# Fitting a nanobody to a helical patch on yeast profilin

A tyrosine on one of profilin's helices is the landmark of this site. In the starting model, CDR loops of our nanobody converge on it, while a neighbouring helix offers an asparagine as another hydrogen-bonding partner. The target is profilin from Saccharomycetales, an actin-binding protein.

Target sequence: MSWQAYTDNLIATGKIDRAALYSRAGDSQWAQSQNLVLGGGEIQELAQGYDNPSELQAKGLHVQGQKYFLIKADDRSIYGKHDAEGIIAVRTKQTILIGHYPAGVQAGEATTIVEKLADYLISVGY

Starting nanobody: QVQLQESGGGLVQAGGSLRLSCAASGRTSRIGMTGWFRQAPGKEREFVATINLVLGPIYYTDSVKGRFTISRDNAKNTVYLQMNSLKPDDTAVYYCAAGDRLSTDYNDPSEYDYWGQGTQVTVSS

Co-folded model of the target and the binder:
Amino acid sequence: MSWQAYTDNLIATGKIDRAALYSRAGDSQWAQSQNLVLGGGEIQELAQGYDNPSELQAKGLHVQGQKYFLIKADDRSIYGKHDAEGIIAVRTKQTILIGHYPAGVQAGEATTIVEKLADYLISVGY
Amino acid sequence: QVQLQESGGGLVQAGGSLRLSCAASGRTSRIGMTGWFRQAPGKEREFVATINLVLGPIYYTDSVKGRFTISRDNAKNTVYLQMNSLKPDDTAVYYCAAGDRLSTDYNDPSEYDYWGQGTQVTVSS
Repeated sequence: MSWQAYTDNLIATGKIDRAALYSRAGDSQWAQSQNLVLGGGEIQELAQGYDNPSELQAKGLHVQGQKYFLIKADDRSIYGKHDAEGIIAVRTKQTILIGHYPAGVQAGEATTIVEKLADYLISVGY
Repeated sequence: QVQLQESGGGLVQAGGSLRLSCAASGRTSRIGMTGWFRQAPGKEREFVATINLVLGPIYYTDSVKGRFTISRDNAKNTVYLQMNSLKPDDTAVYYCAAGDRLSTDYNDPSEYDYWGQGTQVTVSS
């Protein structure tokens, strides 16, 4: 099993241009494709937002120094948007799966892709 | 835990068409990818096509691009291989294979955990 295969499969869709997989607590990056690497404060902000979204609601989500407006935050899914780009971050049993989509990709399409892979990870025990 | 059953093989004239089916049963929720391999007499098993059942991407070996189409019917847990413009060189036993993973090495047989018994395709000249 290679965690890298999961981030690479997101890239292979042609709709997600950067991807990462973190431990559920956000304390370790298990894989990334196309240089999606969150800073320590950025991943901590994200990881805490699933259980307590108040800071994300107030300040937005930050990825590699770029602020994304919070579109959705619940116990599983956090979506952020900046202009026509966006972040889809889905928490599974053991991971946070993150995809970035560029301008020109429909937000709903990107959302569906990342959520489907998250469902698959959950189904195989992650 | 997963059983795969191929069907649809047979004898066909060059230029003809066949549709192979691969029906999956058992613990099918864990299958991430399903593909087709073939083995001609005296040759190694070779990759034909695969579909990523989770995310959708489809891959083909070069010799079948434009002639073969892989597709799925989720309600029936079945993957199909439509084979058009068949050539004598397509003669082989075709095997369905499925993996409990997603892999970028989709053309490597070792990445697949379950295999069908195979169905013979014979293309006469």

Nanobody numbering is sequential along the chain. The binder's R30, D100 and R101 hydrogen-bond through their backbones to that tyrosine, target Y120, and its N52 bonds to the asparagine, N9.

All structures and binding outcomes here are computed predictions, not experimental measurements. Each round mutates the nanobody and is compared with the template, the best design so far.

## Round 1: M33F

M33, in CDR1, has no consistent contact with profilin. Phenylalanine here is expected to enhance affinity greatly, and this becomes the template.

F33 makes no lasting contact either, but CDR3 gains some: S103's backbone and Y106 hydrogen-bond to target N9, and T104 rests against target A5. The rigid ring may help indirectly by supporting that loop.

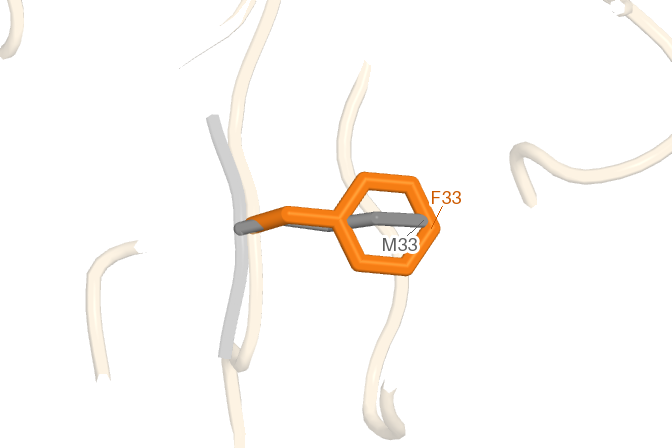
M33F, with the old side chain gray and the new one orange; target residues, blue in close-ups, are too distant to appear here. Here and below, any dashes link polar atoms that lie close in one sampled model; the description keeps to bonds found in a majority of the models.

## Round 2: I31V, T104Y, Y106D

I31 in CDR1 grazes target Y120, while in CDR3, T104 touches A5 and Y106 bonds to N9. Predicted affinity decreases sharply, so the template stays.

The model finds no reliable binding pose. Added bulk at 104 or a negative charge near target D8 could be responsible, but the mutations cannot be separated.

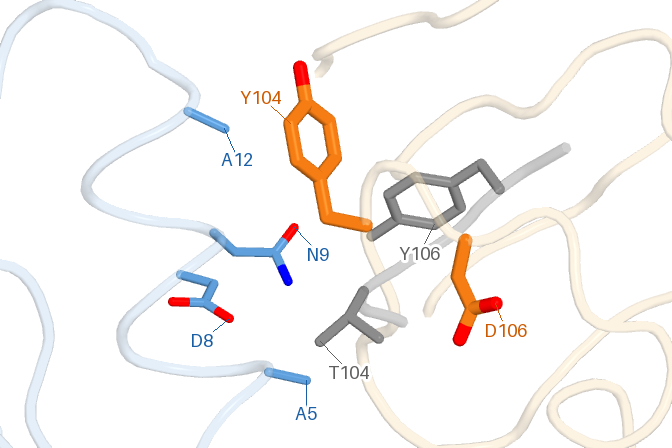
T104Y and Y106D, with target A5, D8, N9 and A12.

## Round 3: P57L, S103I

P57 in CDR2 only brushes target A12 and T13, and S103's backbone bonds to N9. The pair is computed to be favorable and is carried forward.

L57 packs against N9, A12 and T13, while I103 keeps the backbone bond and T104 leaves A5. Leucine's longer reach plausibly covers this helix better, though either mutation could supply the gain.

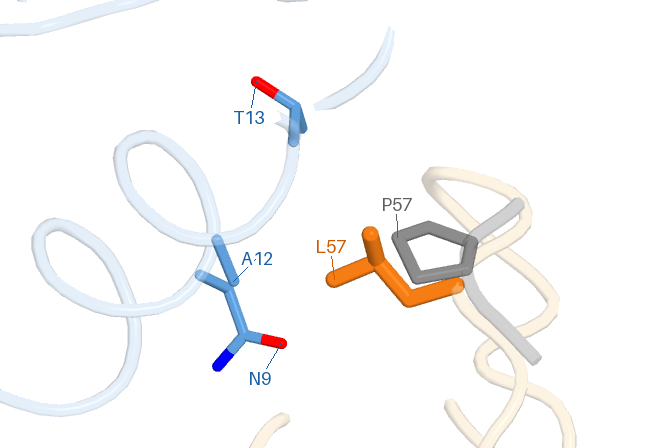
P57L, with target N9, A12 and T13.

## Round 4: I31L

I31 sits at the fringe of target Y120. Predicted affinity is essentially unchanged with leucine, and I31 stays.

L31 is just as peripheral, so rearranging the same carbons probably offers profilin nothing new.

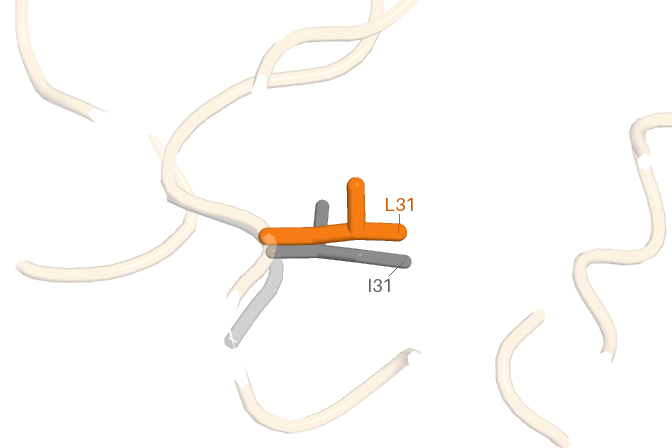
I31L, with no target residue near enough to draw.

## Round 5: R101K

R101, in CDR3, lies against target M1 and bonds to Y120 through its backbone. The swap is computed to be neutral and is not adopted.

K101 keeps both interactions, as one might expect from another long, positive side chain.

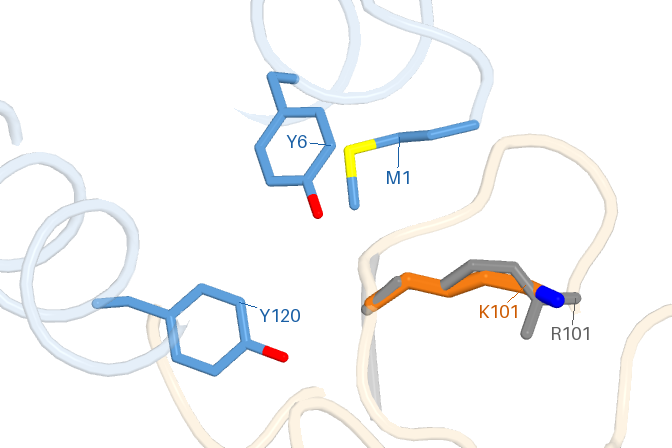
R101K, with target M1, Y6 and Y120.

## Round 6: S29H, R30A, G99V

In CDR1, S29 skims target Y120 and S123, and R30 packs on V124 while its backbone bonds to Y120. G99 in CDR3 has no regular target partner. Predicted affinity increases, giving a new template.

H29 leans on S123 and hydrogen-bonds to its backbone. A30 gives up V124 but keeps the Y120 bond, and V99 stays off the target. Target N9 gains F33 as a neighbour, losing L57 and the Y106 bond. Histidine's added reach is a plausible contributor, but it is never tested alone.

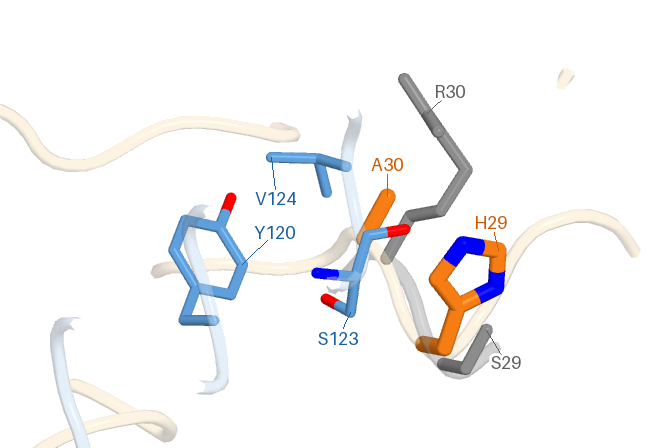
R30A and S29H, with target Y120, S123 and V124.

## Round 7: I31A, N52A, R101A

I31 borders target Y120, N52 in CDR2 bonds to N9, and R101 engages M1 and Y120. These alanines are expected to reduce affinity severely and are discarded.

A31 does pack on Y120, but the bonds from 52 and 101 vanish, as does A30's. F33 also leaves N9, and L55 leaves L10. Alanine cannot replace asparagine's hydrogen bond, and the lost backbone bonds suggest that the loops shift too.

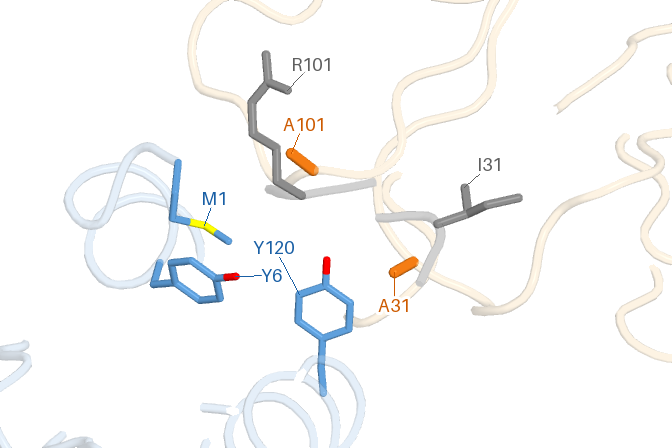
R101A and I31A, with target M1, Y6 and Y120.

## Round 8: L55M, Y59R

In CDR2, L55 nestles against target N9, L10 and I113, while Y59 hardly reaches A12. The combination is computed to be strongly unfavorable, and the template stands.

M55 contacts Y6, N9 and L117 instead, and R59 only grazes N9. CDR3 loses the bonds from L102's backbone to target Y6 and from T104 to D8. Unbranched methionine may fit this spot poorly, although R59 could share the blame.

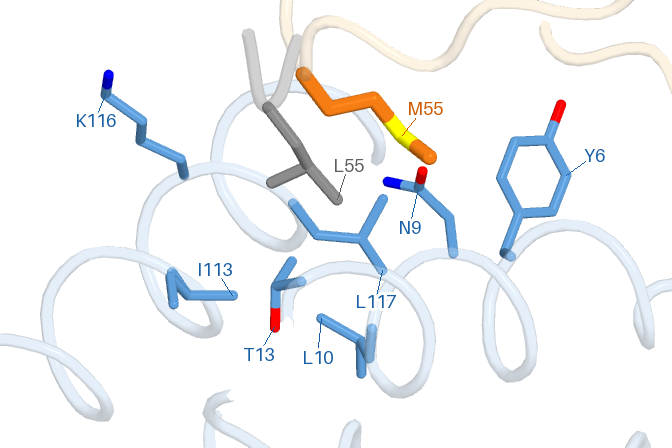
L55M, with target Y6, N9, L10, I113 and L117 among the residues shown.

## Round 9: L57E, R101Q, T104N

L57 covers target A12 and T13, R101 meets M1 and Y120, and T104 bonds to D8. Predicted affinity barely moves, so none is kept.

E57 still covers A12 and T13. Q101 loses M1 but retains the backbone bond, and N104 bonds to D8 while packing on A5 and D8. Unless opposing effects cancel, these positions accept polar replacements that preserve the main contacts.

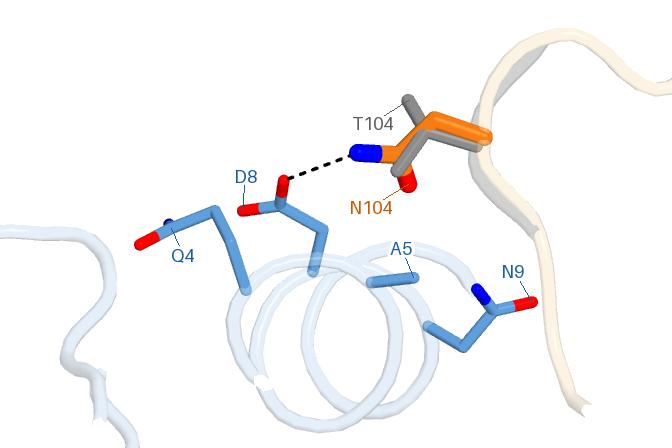
T104N, with target Q4, A5, D8 and N9.

## Round 10: L55T, R101W

L55 sits on target N9, L10 and I113, and R101 spans M1 and Y120. A large decrease in affinity is predicted, and both mutations are dropped.

T55 packs only on T13. W101 spreads over M1, W3, Y6 and Y126 and bonds to the backbone of S2, but loses the Y120 bond. The binder's F33 packing and L102 backbone bond also go. Tryptophan's broad footprint apparently cannot make up for these losses.

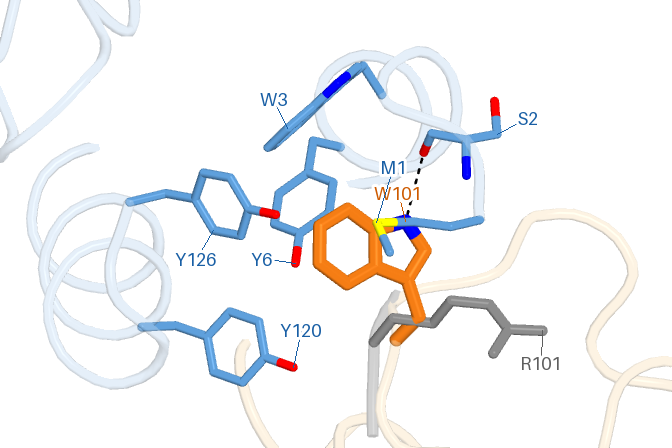
R101W, with target M1, S2, W3, Y6, Y120 and Y126.

## Round 11: R27M, V54F, R101F

R27 in CDR1 has no stable contact, V54 in CDR2 packs on target L117 and Y120, and R101 touches M1 and Y120. This set is expected to reduce affinity substantially and is left behind.

M27 remains uninvolved, F54 trades Y120 for K116, and F101 disengages. A30's bond to Y120 disappears, along with the F33 and N52 contacts to N9. The rings may be too bulky to let the loops settle.

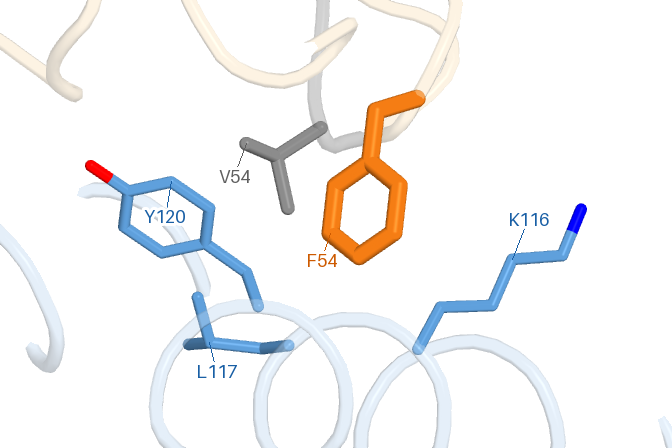
V54F, with target K116, L117 and Y120.

## Round 12: A30S, F33M, D105S

A30's backbone bonds to target Y120, F33 touches N9, and D105 in CDR3 has no steady partner. No appreciable change in affinity is predicted, and the template is retained.

S30 keeps the bond, neither M33 nor S105 engages profilin, and T104 loses its D8 bond. Undoing round 1 at so little apparent cost is surprising. Other mutations may compensate, but the contacts do not explain it.

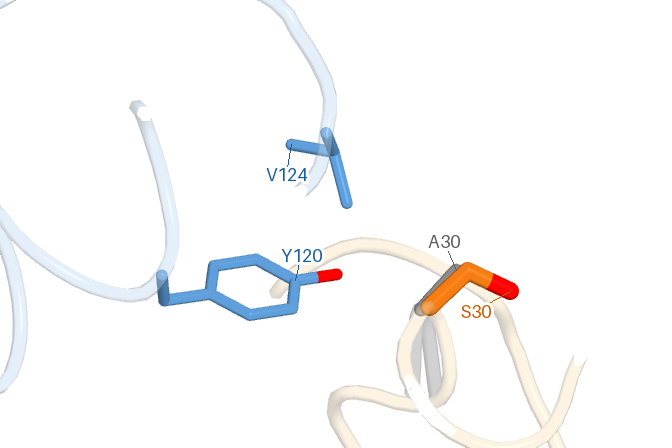
A30S, with target Y120 and V124.

## Round 13: L102S, I103F, T104N

In CDR3, L102 packs on target Y6 and N9, with a backbone bond to Y6. I103's backbone bonds to N9, and T104 bonds to D8. Predicted affinity falls steeply, so the template holds.

No dependable pose emerges. Since N104 is tolerated in round 9, suspicion falls on the lost leucine packing or the bulky F103.

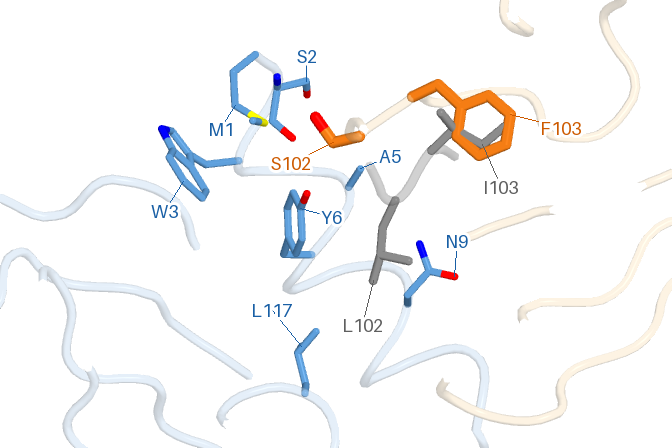
L102S and I103F laid onto the template's pose, with target residues including A5, Y6, N9 and L117.

## Round 14: L55S, L57E

L55 contacts target N9, L10 and I113, and L57 lies over A12 and T13. The pair is computed to be highly unfavorable and is set aside.

The complex cannot be modelled with confidence. E57 is also tolerated in round 9, which points toward S55, small and polar against a largely hydrophobic patch.

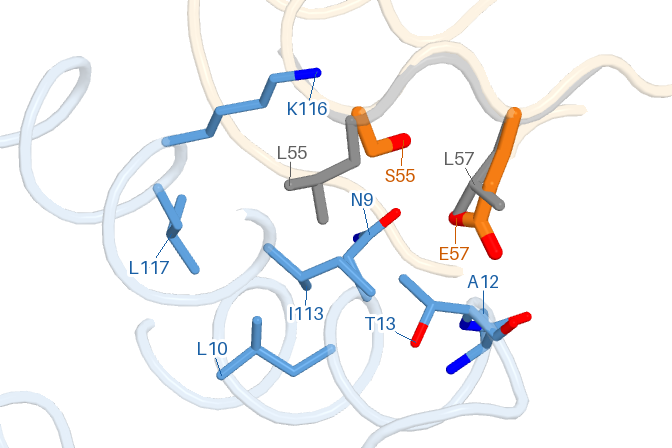
L55S and L57E laid onto the template's pose, with target residues including N9, L10, A12, T13 and I113.

## Round 15: R101W, L102E

R101 meets target M1 and Y120, and L102 rests on Y6 and N9. Together these mutations are expected to reduce affinity, and neither is kept.

W101 again covers M1, W3, Y6 and Y126, this time keeping the Y120 bond. E102 packs on A5, Y6 and L117 and bonds to N9, but loses the backbone bond to Y6. L57 regains N9, while F33 and N52 lose it and T104 loses D8. Glutamate may compete with N52 and pay a price for placing charge among nonpolar groups.

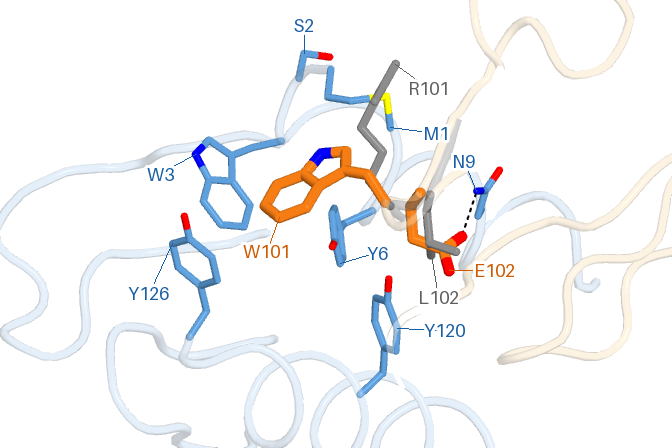
L102E and R101W, with target residues including M1, W3, Y6, N9, Y120 and Y126.

## Round 16: L55A

L55 packs against target N9, L10 and I113. With alanine there, predicted affinity decreases drastically, and leucine stays.

No credible pose remains. This single mutation isolates position 55: a methyl group probably cannot fill the space between the helices, consistent with the serine and threonine variants.

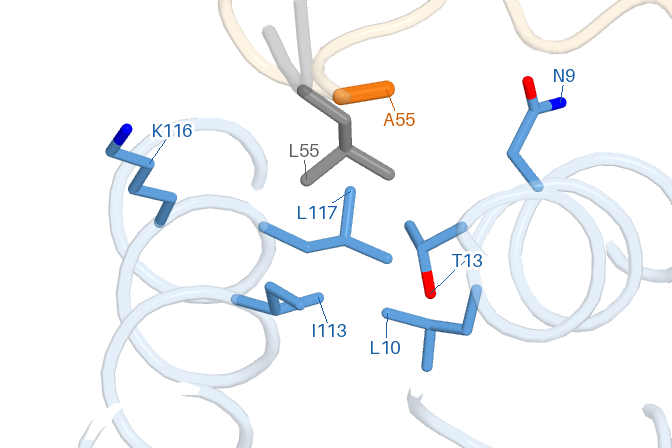
L55A laid onto the template's pose, with target residues including N9, L10, I113 and L117.

## What this target asks of a binder

The best design is the round 6 template, carrying S29H, R30A, M33F, P57L, G99V and S103I. Its interface is confidently modelled, and its predicted affinity is far above the starting design's.

Final nanobody: QVQLQESGGGLVQAGGSLRLSCAASGRTHAIGFTGWFRQAPGKEREFVATINLVLGLIYYTDSVKGRFTISRDNAKNTVYLQMNSLKPDDTAVYYCAAVDRLITDYNDPSEYDYWGQGTQVTVSS

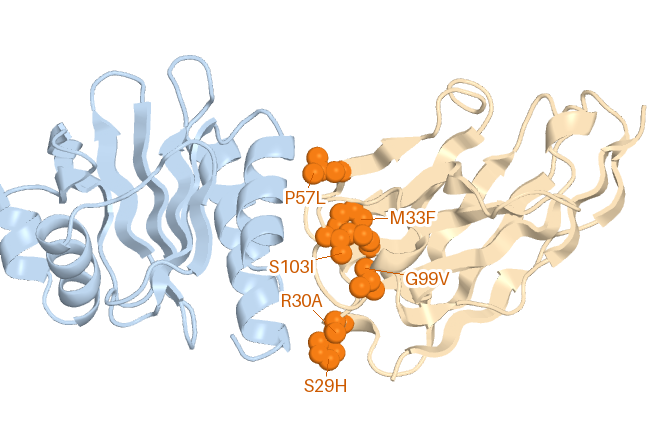
The final complex, with profilin pale blue, the nanobody pale orange and side chains that differ from the start as orange spheres.

The predictions favor a branched hydrophobic side chain, specifically leucine, at binder position 55, against target N9, L10 and I113. With less direct evidence, they favor compact V54 against L117 and Y120, L102 against Y6 and N9, and the N52 amide bonded to N9.

They also favor loops that keep backbone bonds from binder 30, 100 and 101 to target Y120, from 102 to Y6, and from 103 to N9. Small residues suffice at 30, while arginine, lysine or glutamine suits 101. H29 at target S123 and L57 over A12 and T13 accompany predicted gains, though 57 also tolerates glutamate. Threonine or asparagine at 104 can bond to D8. F33 helps early but may be replaceable later.

Above all, the predictions argue against shrinking L55. Aromatics at 54 or 101, alanine at 52 and polar residues at 102 also look risky, although each is tested only in combination.